Student: How does a binder grip a site where exposed hydrophobic side chains lie among charged groups and bare backbone, spread over strands and loops? The target is the proteinase inhibitor from Dickeya chrysanthemi.

Target sequence: SSLRLPSAAELSGQWVLSGAEQHCDIRLNTDVLDGTTWKLAGDTACLQKLLPEAPVGWRPTPDGLTLTQADGSAVAFFSRNRDRYEHKLVDGSVRTLKKKA

Starting minibinder: MKANFSEKQVYKFIKEFKLYDQQMKEEGVSPEELKEKRQAWFEYYMGFPVGSPELQALFKELFNEVVAQ

A model of the two together, with the target as the first chain:
Amino acid sequence: SSLRLPSAAELSGQWVLSGAEQHCDIRLNTDVLDGTTWKLAGDTACLQKLLPEAPVGWRPTPDGLTLTQADGSAVAFFSRNRDRYEHKLVDGSVRTLKKKA
Amino acid sequence: MKANFSEKQVYKFIKEFKLYDQQMKEEGVSPEELKEKRQAWFEYYMGFPVGSPELQALFKELFNEVVAQ
Repeated sequence: SSLRLPSAAELSGQWVLSGAEQHCDIRLNTDVLDGTTWKLAGDTACLQKLLPEAPVGWRPTPDGLTLTQADGSAVAFFSRNRDRYEHKLVDGSVRTLKKKA
Repeated sequence: MKANFSEKQVYKFIKEFKLYDQQMKEEGVSPEELKEKRQAWFEYYMGFPVGSPELQALFKELFNEVVAQ
């Protein structure tokens, strides 16, 4: 199939990271963080409740998007499922990224 | 993207891909679907500028080692 990588501009904007009973607002920016990643803004304390480490960057990837540390190292891979992106933690629980309207 | 590939960046991408590949296997992705995902990620990585043919060859070798495991 033709898997087109969405641009950073297409994915940029306001998003919500969700899991369990927690929701964290984040912004996917088009400002460059590092050569392979763009800046992510969000509440560090909130993000640390949902992910093993609070990401500060992001980039589009072939089947979704990846949230990253400052050096571009992956924190979480999110796979696209319709209008949302999902990441499964090692314990089987799911985190969901969905763009705000 | 404006950054040049370095040997460090090659290993960062391979580490990333190892984690991704392991997660897809754990999620029960079929062998056919996994082959498609691996190819998509390979093409994605080949789209980054690489500082030398030697670095590109190194990346391809390491990528293939991950797939072979």

Tutor: It must cover the greasy patches while supplying partners for the polar groups it takes away from water. All the structures and binding effects we discuss are computed, not measured. Each round makes replacements in the best design so far, the reference.

Student: What happens with K12R, W41R and F48L?

Tutor: Predicted affinity is lower. In the reference, binder Lys12 hydrogen-bonds to the backbone of target Asp71, Trp41 lies against target Thr61, Pro62 and Phe77, and Phe48 touches target Thr36. The variant cannot be placed reliably. Losing aromatic surface may matter, but the three effects are inseparable.

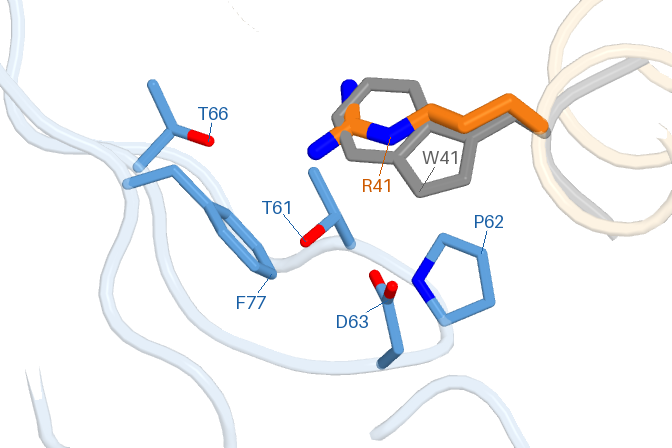
W41R near target Thr61, Pro62 and Phe77, with the old side chain gray, the new one orange and target residues blue. The close-ups each come from a single predicted structure, whose polar contacts are dashed; the description keeps to bonds found in a majority of the models.

Student: And A40V with W41L, in the second helix?

Tutor: Again predicted affinity is lower. Binder Ala40 normally meets target Leu3. Valine may crowd that spot, and leucine covers less than tryptophan, but there is no trustworthy bound structure to check against.

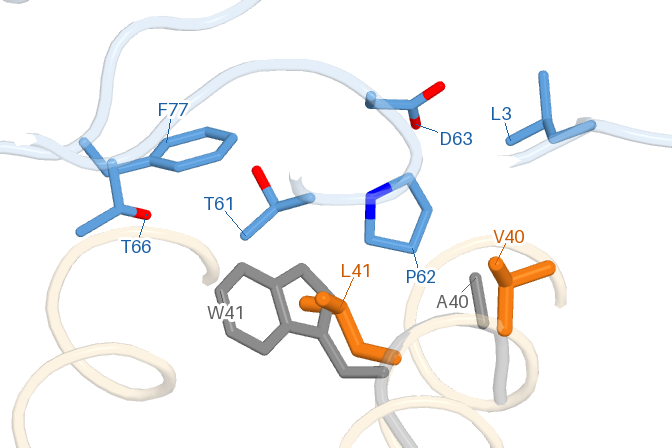
W41L and A40V with target Leu3, Pro62 and Phe77.

Student: What about F5L and M24K?

Tutor: Predicted affinity is slightly higher, making this the reference. Binder position 5 has no persistent contact either way. In the first helix, Lys24 gains a hydrogen bond to target Ser79 that methionine lacks, a plausible source of the gain.

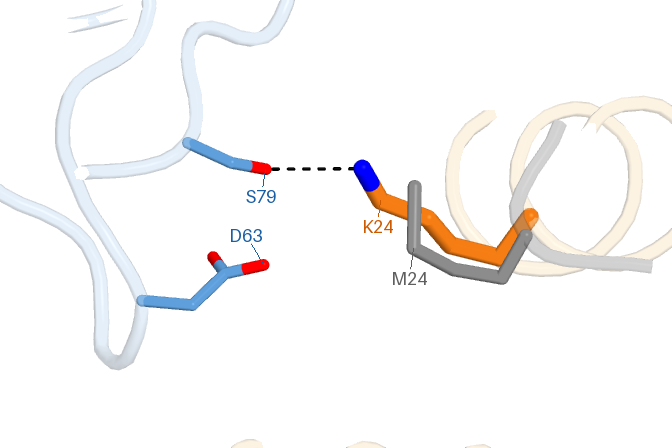
M24K with target Asp63 and Ser79.

Student: How do Y20T, E26R and K60E fare?

Tutor: They give far higher predicted affinity and are carried forward. Binder Thr20 keeps tyrosine's contact with target Phe77 but gives up target Asp63. Unlike glutamate, Arg26 reaches the target, hydrogen-bonding to its Lys88 backbone and leaning on its Val90. Binder position 60, in the third helix, stays out of contact. Binder Gln23 also gains a bond to the target's Glu86 backbone, while Lys24 loses its bond. No single replacement can take the credit.

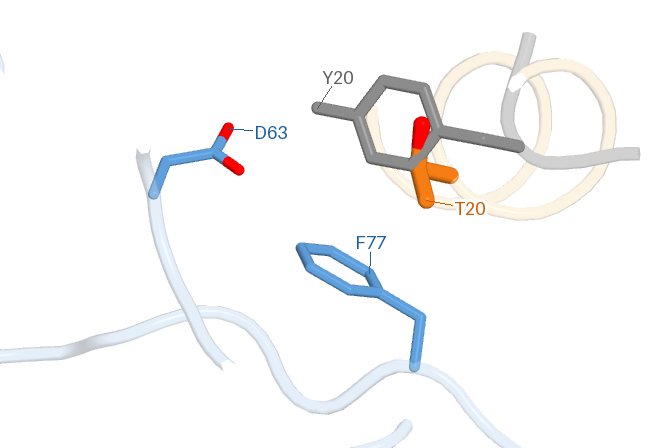
Y20T with target Asp63 and Phe77.

Student: What do Y45L, M46Q and F48Y do?

Tutor: Predicted affinity is far lower, and the binding position becomes uncertain. Of the original residues, only Phe48 steadily touches the target. Binder Tyr45 and Met46 might instead support the fold.

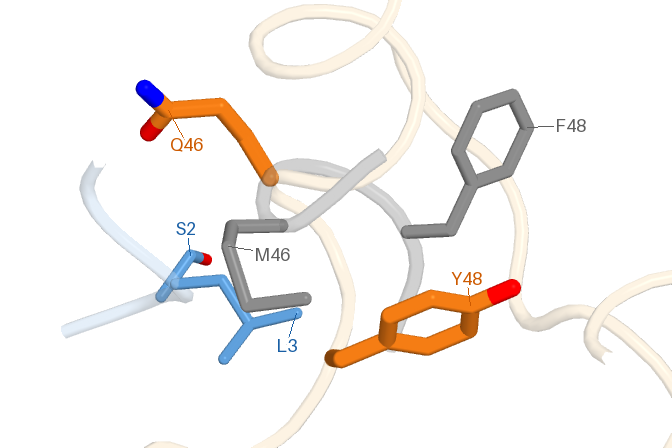
F48Y and M46Q with target Ser2 and Leu3, the old binder overlaid on the new pose.

Student: And K2N with W41R?

Tutor: That pair lowers predicted affinity. Binder position 2 grazes target Gly35 either way. In this reference, Trp41 also hydrogen-bonds to target Asp63. Arginine forms a salt bridge there and bonds to target Thr61, but no longer covers target Pro62 and Phe77. Charge pairing apparently cannot repay the lost packing.

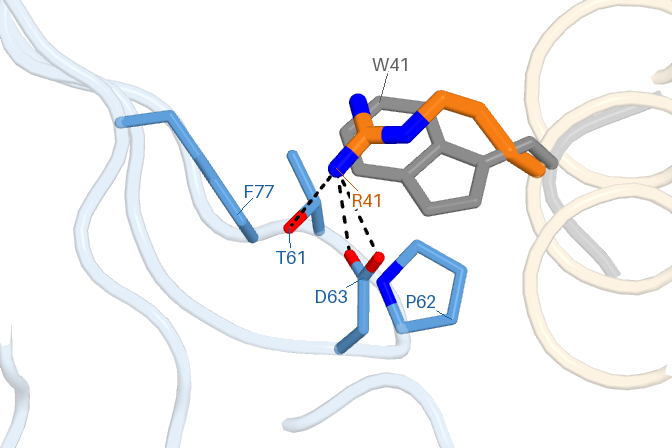
W41R with target Thr61, Pro62, Asp63 and Phe77.

Student: What comes of T20Y and V50F?

Tutor: Lower predicted affinity. Binder Tyr20 regains its hydrogen bond to target Asp63, while loop position 50 stays off the target. Binder Met1 loses contact with target Val32, Gly35 and Thr36, so a local gain may carry a distant cost.

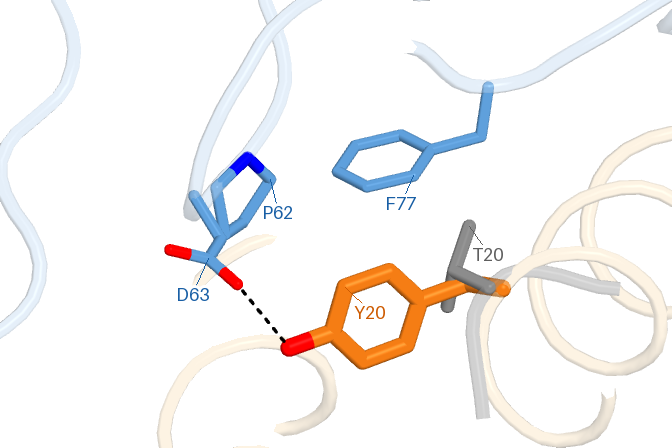
T20Y with target Pro62, Asp63 and Phe77.

Student: How about E16I, A40I and W41N?

Tutor: Predicted affinity is much lower, with no dependable model of the complex. Binder Glu16 normally forms a salt bridge with target Arg59 and a hydrogen bond with target Thr66. Isoleucine's side chain can do neither. The round also enlarges Ala40 and removes the Trp41 ring, so several causes are plausible.

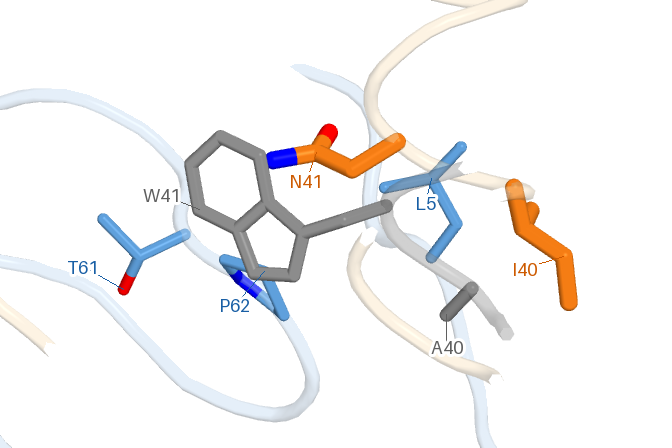
W41N and A40I with target Leu5, Thr61 and Pro62, the old binder overlaid on the new pose.

Student: What if T20Y comes with E60R?

Tutor: Predicted affinity comes out lower. Binder position 60 still makes no lasting contact, Tyr20 again bonds to target Asp63, and Met1 again loses contacts. Two setbacks sharing tyrosine suggest that threonine suits this reference better.

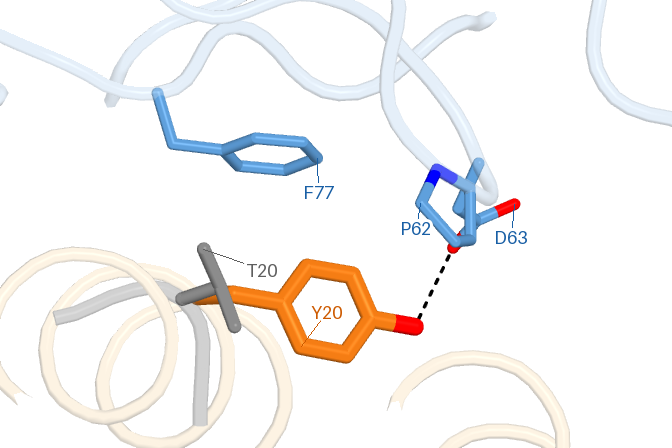
T20Y beside target Pro62, Asp63 and Phe77.

Student: And T20H with W41R?

Tutor: Here predicted affinity is far lower. Binder His20 touches target Phe77, as threonine does. Arg41 hydrogen-bonds to the target's Thr61 and Pro62 backbone, but lacks tryptophan's packing, which seems the likelier loss.

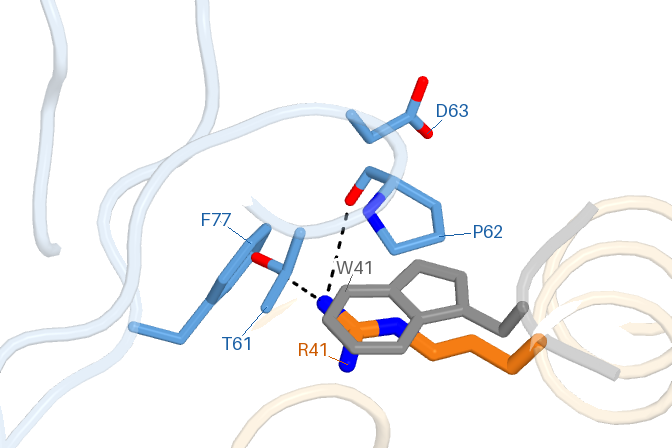
W41R beside target Thr61, Pro62, Asp63 and Phe77.

Student: What about F13L alongside W41R?

Tutor: This too gives far lower predicted affinity. Binder Leu13 retains phenylalanine's contacts with target Thr36 and Arg59, though perhaps with a poorer fit. Arg41 pairs with target Asp63 while abandoning target Pro62 and Phe77, surfaces better matched by a flat ring.

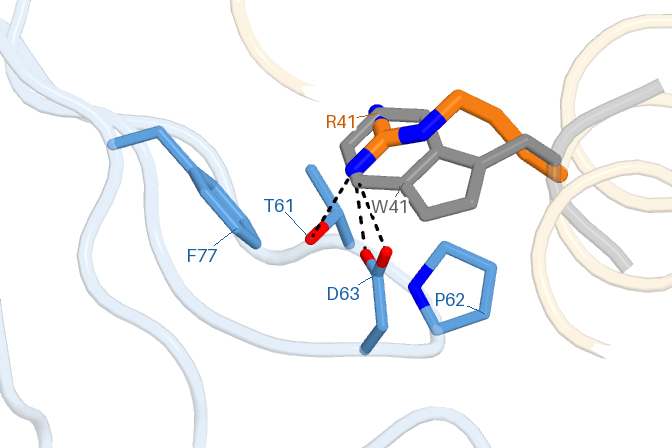
W41R among target Thr61, Pro62, Asp63 and Phe77.

Student: How does T20Y do with W41Y?

Tutor: Predicted affinity is about unchanged, and the reference stays. Binder Tyr41 holds target Thr61 and Pro62, while Tyr20 covers target Pro62 and Phe77 and bonds to target Asp63. The tyrosines seem to share tryptophan's job. Perhaps Tyr20 competes with Trp41 for this patch but complements a smaller ring.

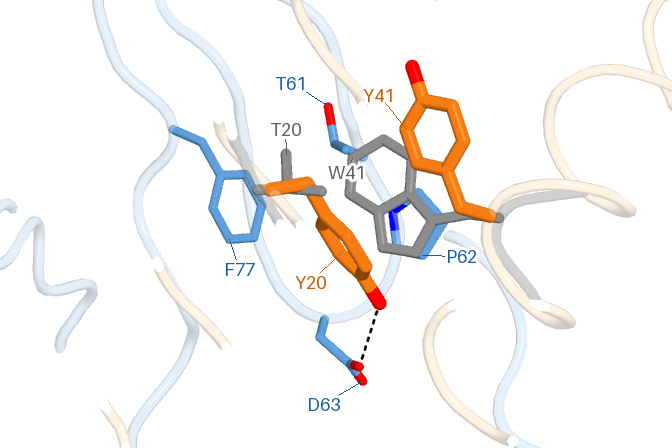
W41Y and T20Y with target Thr61, Pro62, Asp63 and Phe77.

Student: What follows from M1H, K2H and E36D?

Tutor: They leave predicted affinity lower. Binder Met1 nestles against target Val32 and Gly35 through Trp38, whereas neither histidine keeps a stable contact. Binder position 36 has none before or after. Losing methionine may loosen this end, since binder Phe13 also leaves target Thr36 and Arg59.

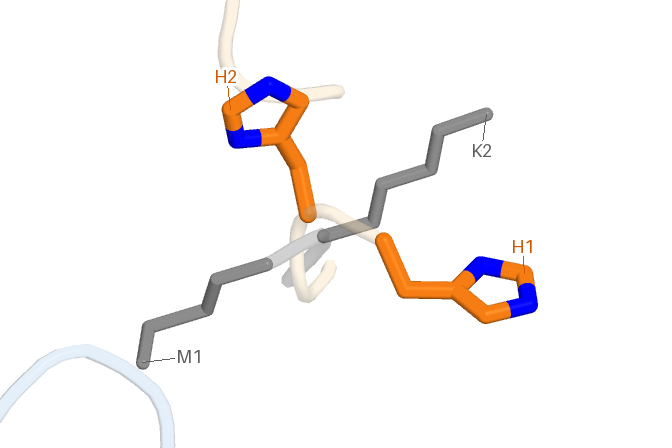
M1H and K2H, the old binder overlaid on the new pose, with no target residue close enough to draw.

Student: And Q22A, E36V and W41R?

Tutor: Predicted affinity ends up far lower. Binder position 22 remains off the target, and Val36 only brushes target Ser1. Arg41 again trades packing against target Pro62 and Phe77 for a salt bridge with target Asp63. Every round containing W41R does worse, which implicates it, although it never appears alone.

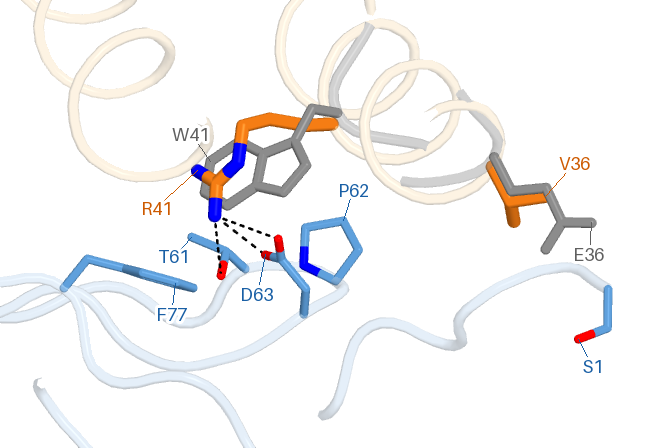
W41R and E36V with target Ser1, Pro62, Asp63 and Phe77.

Student: What do R26V and Y44W bring?

Tutor: Much lower predicted affinity. Binder Val26 touches target Lys88 and Val90 but loses arginine's backbone hydrogen bond. Trp44 keeps tyrosine's contacts with target Leu5 and Pro62 and adds target Thr61, but loses the bond to the target's Pro60 backbone. Packing alone seems insufficient at one or both positions.

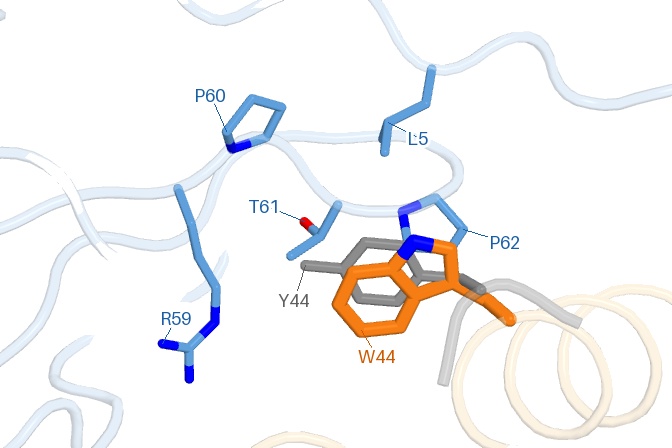
Y44W with target Leu5, Pro60, Thr61 and Pro62.

Student: How about K2N with F48Y?

Tutor: Predicted affinity is higher, and this becomes the reference. Binder Asn2 drops a faint contact with target Gly35, Tyr48 rests on target Thr36 as phenylalanine does, and Trp41 adds packing against target Asp63. These small shifts do not clearly explain the gain. It does suggest that F48Y is not the main problem when combined with Y45L and M46Q.

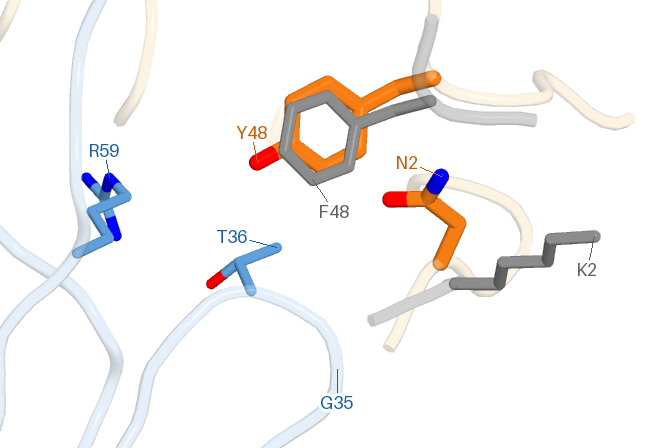
F48Y and K2N with target Gly35, Thr36 and Arg59.

Student: What happens with R38Q and E61K?

Tutor: Predicted affinity is far lower, and no convincing complex emerges. Neither binder Arg38 nor Glu61 consistently touches the target, so contacts offer no explanation. The charge changes might disturb the binder's own helices.

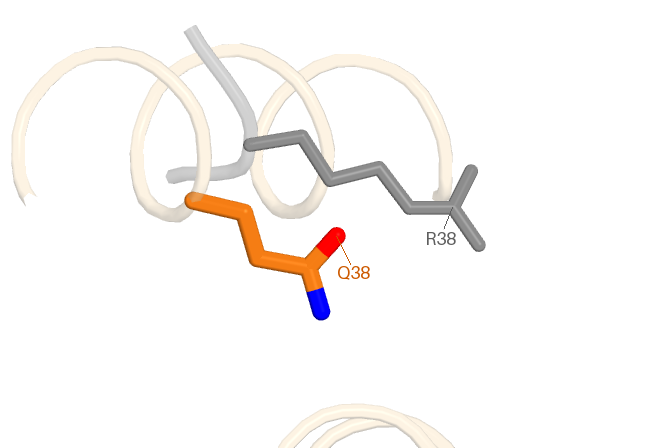
R38Q, the old binder overlaid on the new pose, with no target residue near enough to draw.

Student: And W41F with Y44S?

Tutor: The result is far lower predicted affinity, without a reliable binding position. Phenylalanine cannot supply tryptophan's hydrogen bond to target Asp63, and serine is probably too short to replace tyrosine against target Leu5, Pro60 and Pro62.

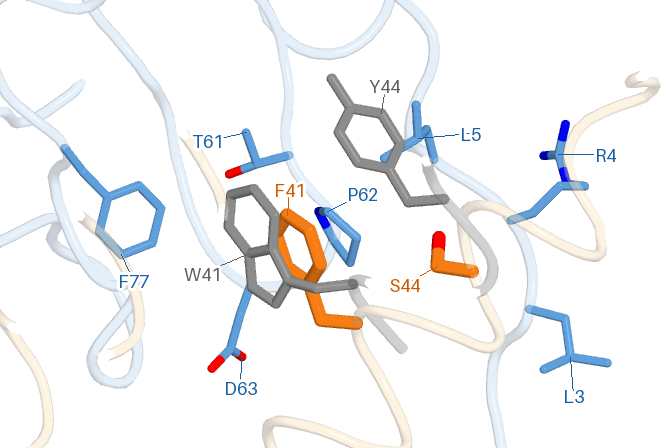
Y44S and W41F with target Leu5, Pro62, Asp63 and Phe77.

Student: What about F13H and R26I?

Tutor: Together they lower predicted affinity. Binder His13 only skims target Thr36 and Arg59, where phenylalanine sits closely. Ile26 touches target Lys88 but loses the backbone bond and the contact with target Val90. Either could contribute.

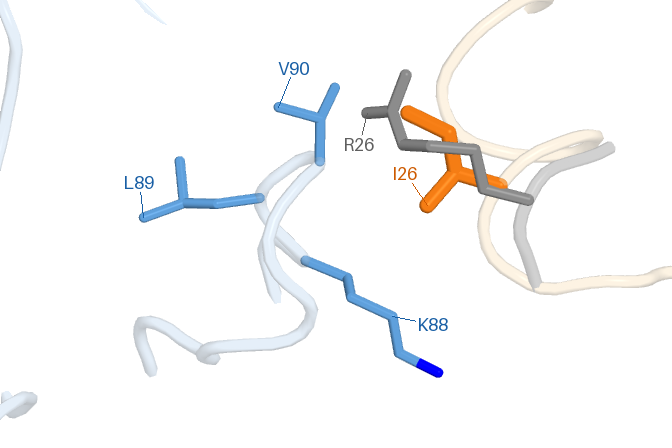
R26I with target Lys88, Leu89 and Val90.

Student: Which design is best overall?

Tutor: The one carrying K2N, F5L, Y20T, M24K, E26R, F48Y and K60E. Its interface is modelled confidently, and its predicted affinity is far higher than the starting design's.

Final sequence: MNANLSEKQVYKFIKEFKLTDQQKKREGVSPEELKEKRQAWFEYYMGYPVGSPELQALFEELFNEVVAQ

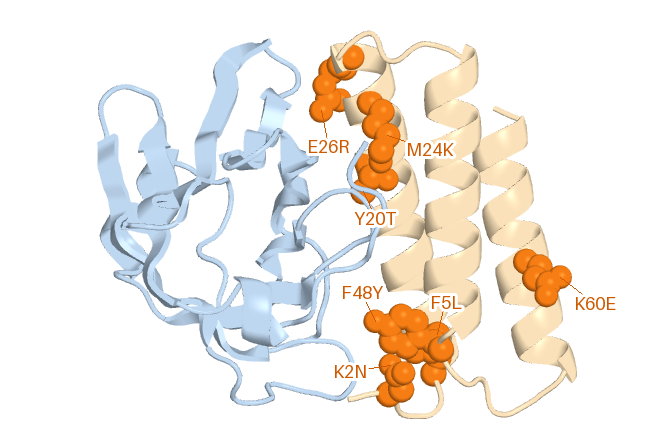
The final complex, target pale blue and binder pale orange, with side chains that differ from the start as orange spheres.

Student: So what does this target want from a binder?

Tutor: The predictions favor an aromatic centre that also makes hydrogen bonds. Binder Trp41 covers target Thr61, Pro62 and Phe77 and bonds to target Asp63, while Tyr44 covers target Leu5 and Pro62 and bonds to the target's Pro60 backbone. Small residues accompany them: Thr20 against target Phe77, and Ala40 against target Leu3.

Around that centre, the favored design uses long polar side chains. Binder Glu16 pairs with target Arg59, Lys12 with target Asp71, and Lys24 and Lys37 with target Asp63, while Gln23 and Arg26 reach the target backbone at Glu86 and Lys88. Binder Met1, Phe13 and Tyr48 supply hydrophobic surface for the target loop around Thr36.

Because replacements come in groups, individual roles remain inferences. Still, the predictions argue against a nonaromatic residue at binder position 41, a ring at 20 beside Trp41, branched hydrophobic residues at 26, and replacing Met1 or Tyr44. They also caution against assuming that a residue outside the interface is free to change.